Q: An asparagine in a loop of primosomal replication protein N lies against this nanobody. What are the sequences?

Target: MNRLELVACIAERDALRYTPAGIPIVAVKLQHESEQSEAGMQRQVFLDISAIAAGTIAGRLNGAELGKPYRFSGFLARKNRNSKSLVLHIVDFD

Starting nanobody: QVQLVESGGGLVQVGGSLRLSCVVSGSVSSDDDFGWYRQAPGKRREMVADIDDVGDETYAGSVKGRFTISRDNAKKTSYLQMNNVKPEDTGVYYCRLRSDDTYWGQGTQVTVSS

A: That asparagine is the target's N80, in the loop from K79 to S85. The binder also meets the strand carrying R17, Y18 and T19. Numbering is sequential along each chain, with no antibody scheme, and all mutations are in the binder. Every structure and binding effect here comes from computation, not measurement.

Q: In CDR2, T58 rests against target R17 and Y18. Does T58S weaken the interaction?

A: Yes, it is predicted to. Serine hydrogen-bonds to R17 but loses Y18, probably for lack of threonine's methyl group. The starting design remains the baseline.

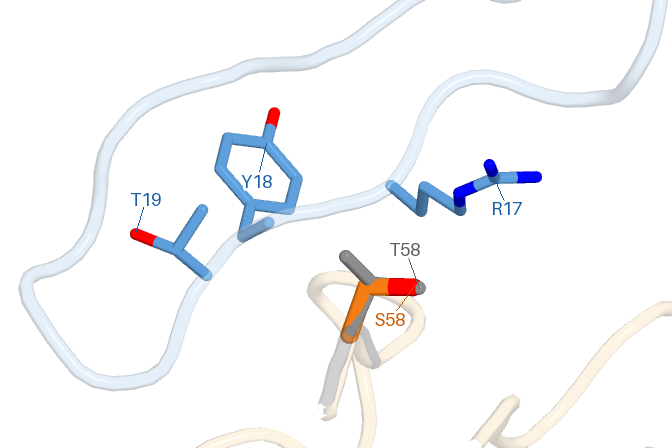
T58S near R17, Y18 and T19, with the old side chain gray, the new one orange and target residues blue. Dashes in these pictures mark polar contacts in a single prediction; the discussion ignores those that don't recur across predictions.

Q: V54 lies against target N80, R81 and N82, Y59 shares a backbone hydrogen bond with target Y18, and R98 in CDR3 has no steady partner. What happens with V54L+Y59V+R98H?

A: Predicted binding gets much weaker. No reliable complex emerges, and the three effects cannot be separated.

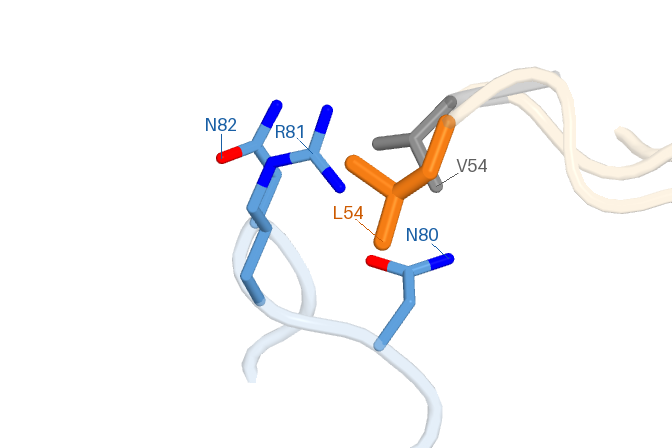
V54L overlaid on the baseline pose, beside target N80, R81 and N82.

Q: D53 in CDR2 hydrogen-bonds to target N80. Is D53Q a gain, a loss or neutral?

A: A predicted gain. Glutamine keeps the bond and also nestles against N80 and N82, probably thanks to its longer reach. Elsewhere, R98 forms a salt bridge with target D14. This mutant becomes the baseline.

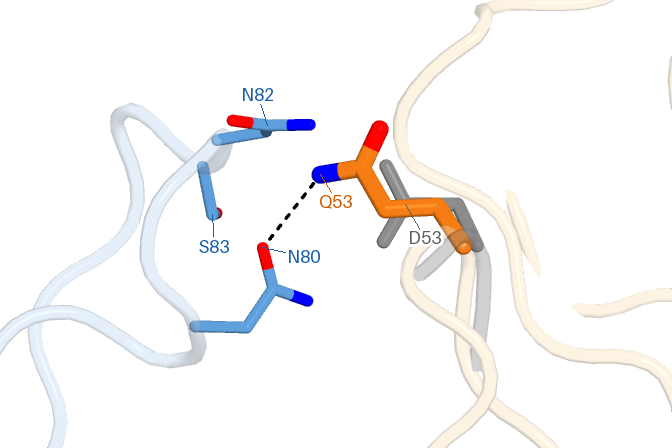
D53Q beside target N80, N82 and S83.

Q: D31 in CDR1 forms a salt bridge with target K79 and hydrogen-bonds to S83 and S85. Y59 holds target Y18, and R98 pairs with D14. Does D31E+Y59H+R98I gain or lose affinity?

A: It loses a great deal of predicted affinity, with no dependable pose. Three contact points change together, so none can be singled out.

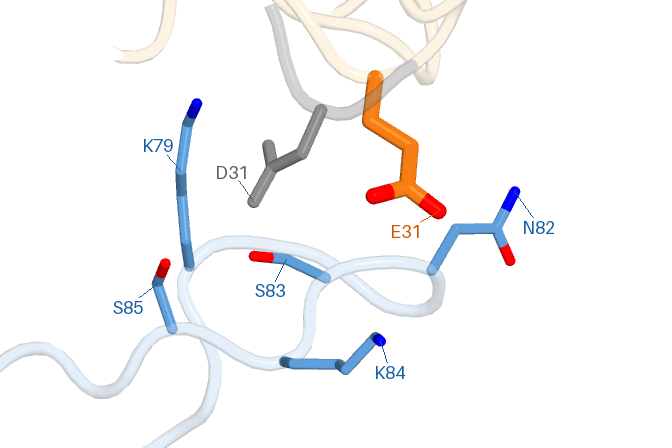
D31E overlaid on the baseline pose, near target K79, S83 and S85.

Q: D32 grazes target K79, and Q53 holds N80 and N82. T58 now hydrogen-bonds to target R17 and touches R17, Y18 and T19. Is binding increased, decreased or unchanged by D32E+Q53E+T58D?

A: Sharply decreased, the prediction says, and the binder finds no convincing placement. Adding negative charge to an already acidic surface may be the trouble.

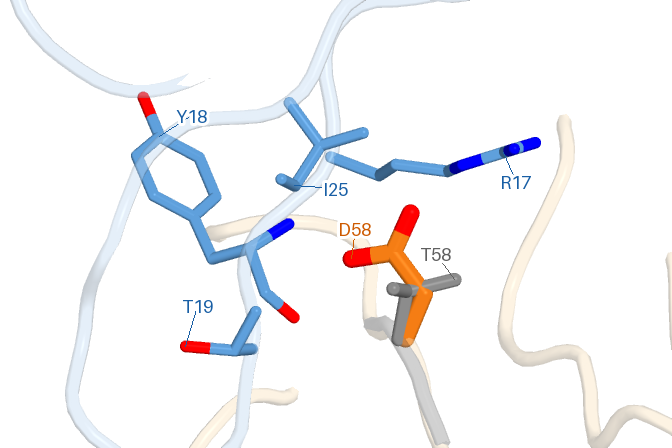
T58D overlaid on the baseline pose, near target R17, Y18 and T19.

Q: D52 in CDR2 hydrogen-bonds to target N80, while D31 and R98 make their salt bridges. Would you expect D31E+D52N+R98Y to help?

A: No, it should hinder engagement badly. E31 still bonds to target S83 and S85 and adds the K84 backbone, but both salt bridges go. N52 only brushes K79 and N80, and Y98 scarcely reaches the target. The lost charge pairs and N80 bond plausibly add up.

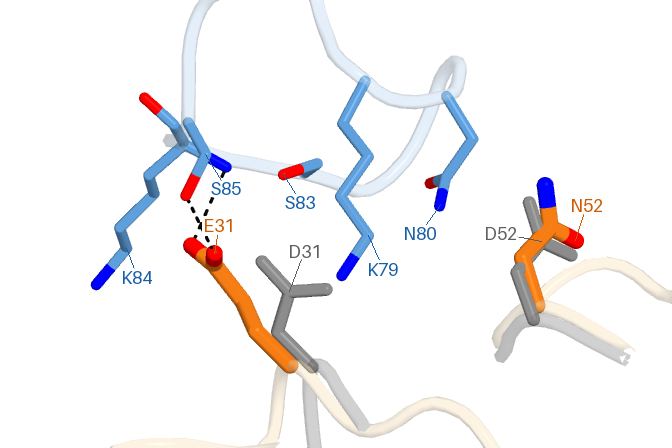
D31E and D52N near target K79, N80, S83 and S85.

Q: D52 bonds to target N80, while T58 and Y59 lie along the strand. Does D52S+T58Y+Y59M weaken the interaction?

A: Yes, greatly, in the model. M59 keeps the backbone bond, and Y58 reaches target I25 but gives up Y18 and the R17 bond. S52 has no steady contact, and Q53 shifts its bond from N80 to N82. Releasing N80 may be the main cost.

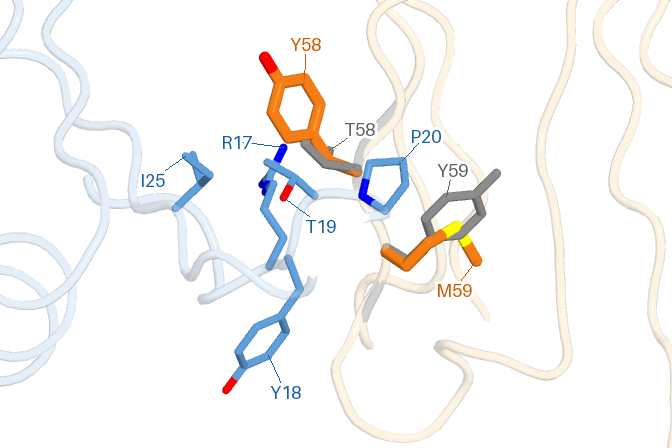
T58Y and Y59M beside target R17, Y18, T19 and I25.

Q: S29 in CDR1 has no steady contact, D52 holds target N80, and T58 holds R17. What happens with S29D+D52T+T58Y?

A: Predicted binding gets weaker. D29 and T52 find no lasting partner, Y58 sits as before, and E57 meets target P20. Q53 again loses its N80 bond, hinting that D52 helps position it.

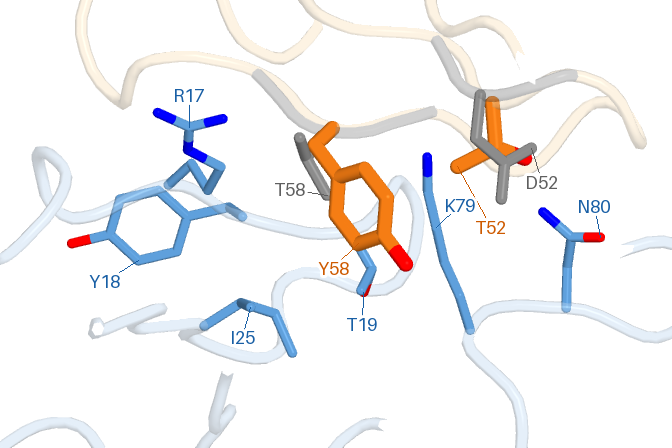
T58Y and D52T near target R17, T19, I25 and N80.

Q: D50, at the start of CDR2, only skims target R17. Gain, loss or neutral for D50P?

A: Neutral, as computed. Proline rests against R17, Q53 bonds to the target's N82 backbone, and E57 meets P20. However, R98's salt bridge goes, as does the contact of framework K64 with target G22. These may cancel, and the baseline stays.

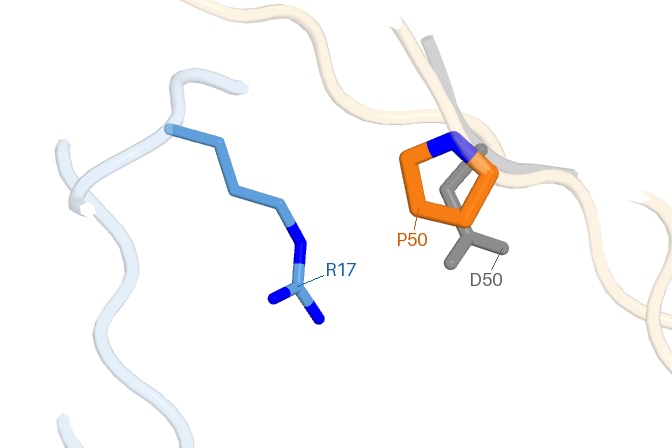
D50P beside target R17.

Q: V54 sits against target N80, R81 and N82. Does V54H gain or lose affinity?

A: It loses heavily in the prediction, leaving no reliable pose. A bulky polar ring probably fits poorly where compact valine meets the loop.

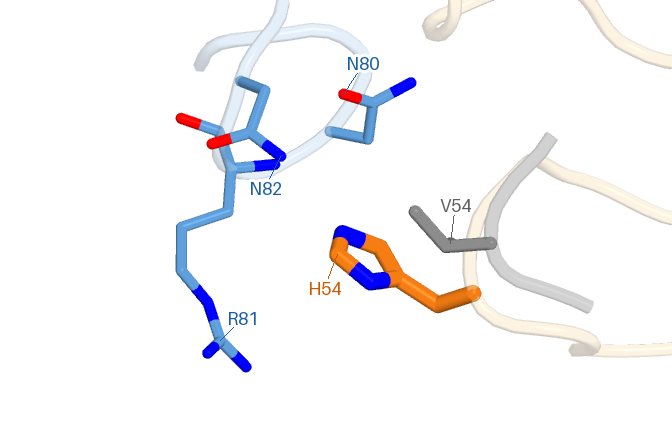
V54H beside target N80, R81 and N82.

Q: D50 skims target R17, T58 bonds to it, and R98 pairs with D14. How would you classify D50A+T58I+R98S?

A: Decreased, by prediction. A50 and S98 make no steady contact, and I58 touches only R17, without a hydrogen bond. New contacts from E57 and Y59 to target P20, and from Q53 to N82, apparently fail to compensate.

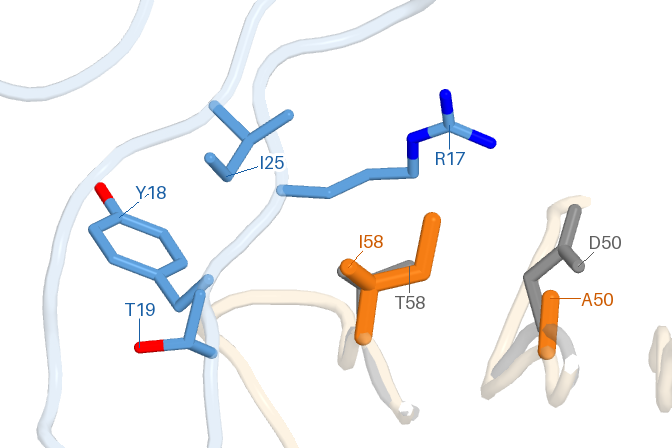
T58I and D50A near target R17, Y18 and T19.

Q: D31 pairs with target K79, V54 leans on the same loop, and R98 pairs with D14. Should D31H+V54T+R98H help?

A: No, it is expected to hinder engagement severely, and no trustworthy complex forms. Both ends of the interface lose a charged side chain, though V54T may contribute too.

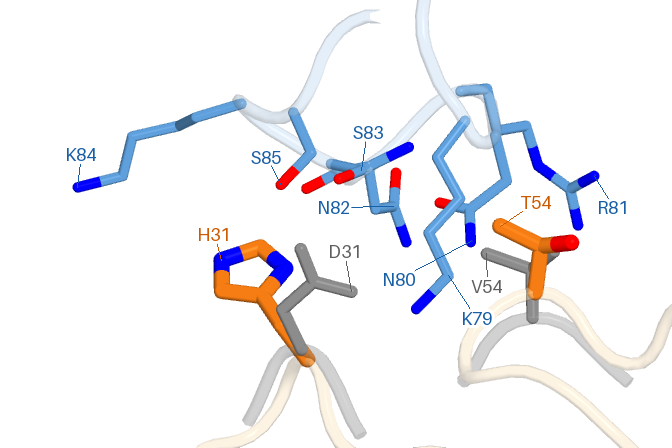
D31H and V54T overlaid on the baseline pose, along target K79 to S85.

Q: T58 bonds to target R17 and also touches Y18 and T19. Does T58H weaken the interaction?

A: Yes, the modelled interaction weakens. Histidine touches all three but makes no R17 bond. Although E57 gains target P20, Q53 loses its N80 bond and N82 contact, and R98 its salt bridge, suggesting that the ring shifts the binder.

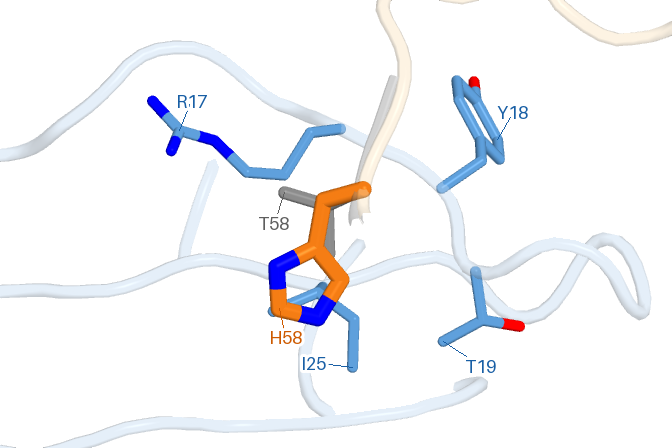
T58H beside target R17, Y18, T19 and I25.

Q: D52 hydrogen-bonds to target N80. What happens with D52H?

A: Predicted binding gets much weaker. Histidine keeps that bond, but D31 loses target K79, Q53 loses N82 and V54 loses R81. The ring probably crowds its neighbours off the loop.

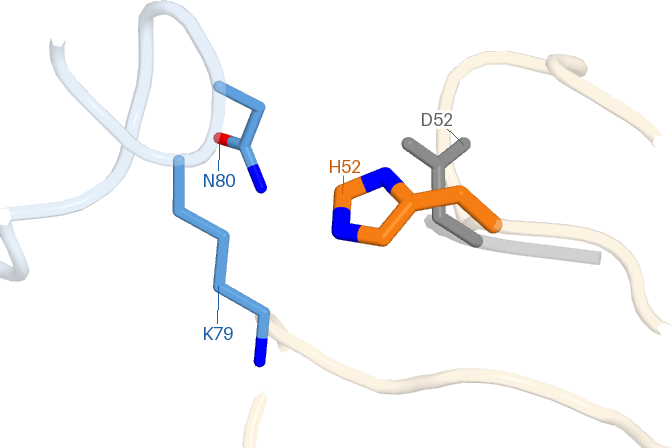
D52H beside target K79 and N80.

Q: R98 forms a salt bridge with target D14. Gain, loss or neutral for R98G?

A: A large predicted loss, with no credible pose. The bridge alone hardly explains it, since D50P drops that contact without penalty. Glycine may instead loosen CDR3.

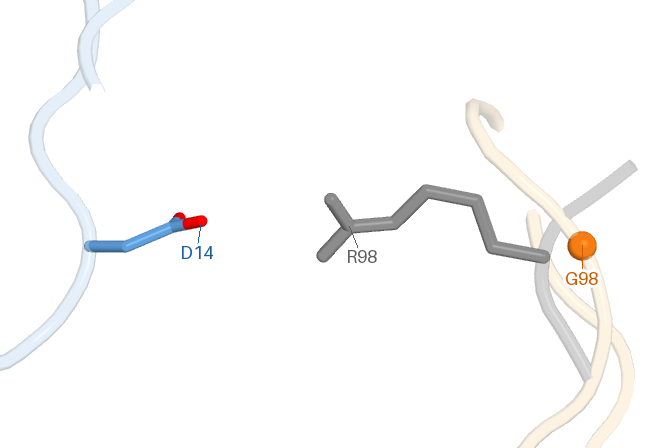
R98G overlaid on the baseline pose, near target D14.

Q: Y59 bonds to target Y18, backbone to backbone. Does Y59V gain or lose affinity?

A: Its computed affinity falls steeply, and the pose becomes uncertain. Valine has the same backbone groups, so the contacts don't explain this. Tyrosine may support the binder's local shape.

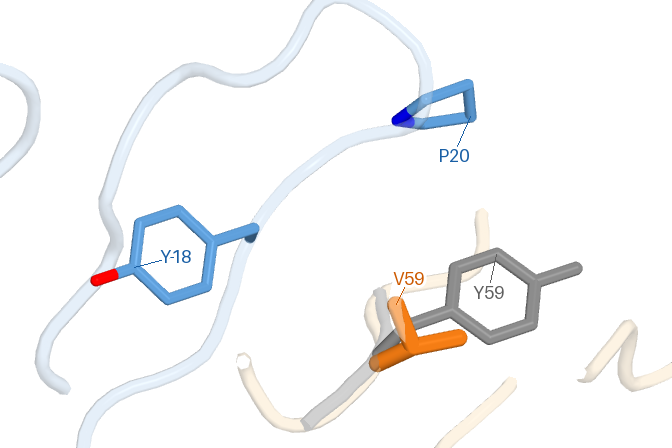
Y59V near target Y18 and P20.

Q: Q53 bonds to target N80 and rests against N80 and N82. How would you classify Q53N?

A: Decreased, the model says. Asparagine keeps the bond but loses the snug fit, much like the original aspartate. Glutamine's length therefore seems to matter more than just removing the charge.

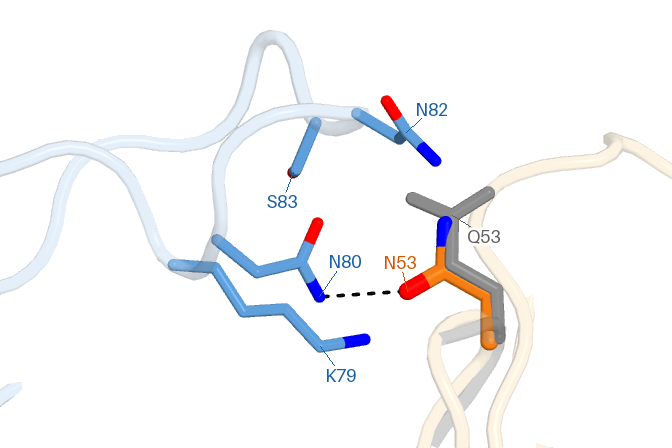
Q53N near target N80 and N82.

Q: D50 skims target R17, T58 bonds to it, and D100 in CDR3 has no steady contact. Would you expect D50P+T58H+D100S to help?

A: Yes, it should help, and it becomes the baseline. P50 rests on R17, while H58 bonds to R17 and covers R17, Y18, T19 and I25. Q53 gains the target's N82 backbone and E57 gains P20, though R98 loses D14. Alone, D50P is neutral and T58H unfavorable, so they may cooperate. S100 has no steady contact, but an indirect role remains possible.

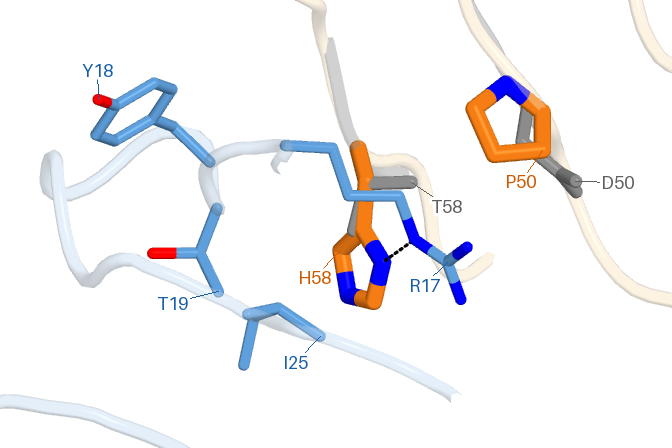
T58H and D50P beside target R17, Y18, T19 and I25.

Q: E57 in CDR2 rests against target P20. Does E57P weaken the interaction?

A: No, the predicted interaction is essentially unaffected. Proline touches P20 too, so that contact seems not to need a charge. The baseline keeps E57.

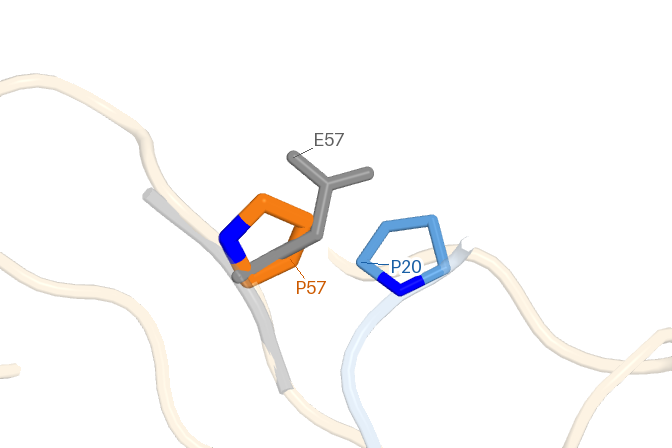
E57P beside target P20.

Q: Which design is best overall?

A: The one carrying D50P+D53Q+T58H+D100S. It is predicted to bind far better than the start, with a confidently modelled interface.

Final nanobody: QVQLVESGGGLVQVGGSLRLSCVVSGSVSSDDDFGWYRQAPGKRREMVAPIDQVGDEHYAGSVKGRFTISRDNAKKTSYLQMNNVKPEDTGVYYCRLRSSDTYWGQGTQVTVSS

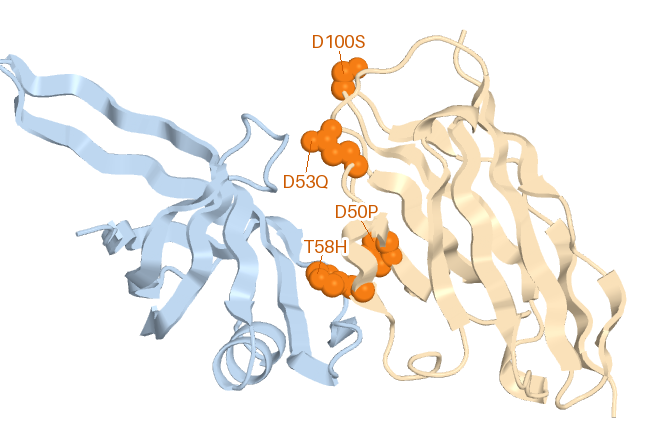
The final complex, with the target pale blue, the binder pale orange and side chains that differ from the start as orange spheres.

Q: What does this target want from a binder?

A: At the target's loop, the predictions favor acidic D31 and D33 facing K79, small D52 and longer Q53 bonding to N80, and compact V54 against N80 to N82.

Along the target's strand, they favor Y59 pairing with the Y18 backbone, and H58 spreading from R17 to I25, though histidine helps only alongside P50 and S100. Framework M47 and K64 add contacts at the edges, and position 57 accepts glutamate or proline.

They disfavor histidine at binder position 52 or 54, a shorter side chain at 53, serine at 58, valine at 59 and glycine at 98. R98 is best kept even without its salt bridge, since every mutant replacing it is predicted to bind more weakly.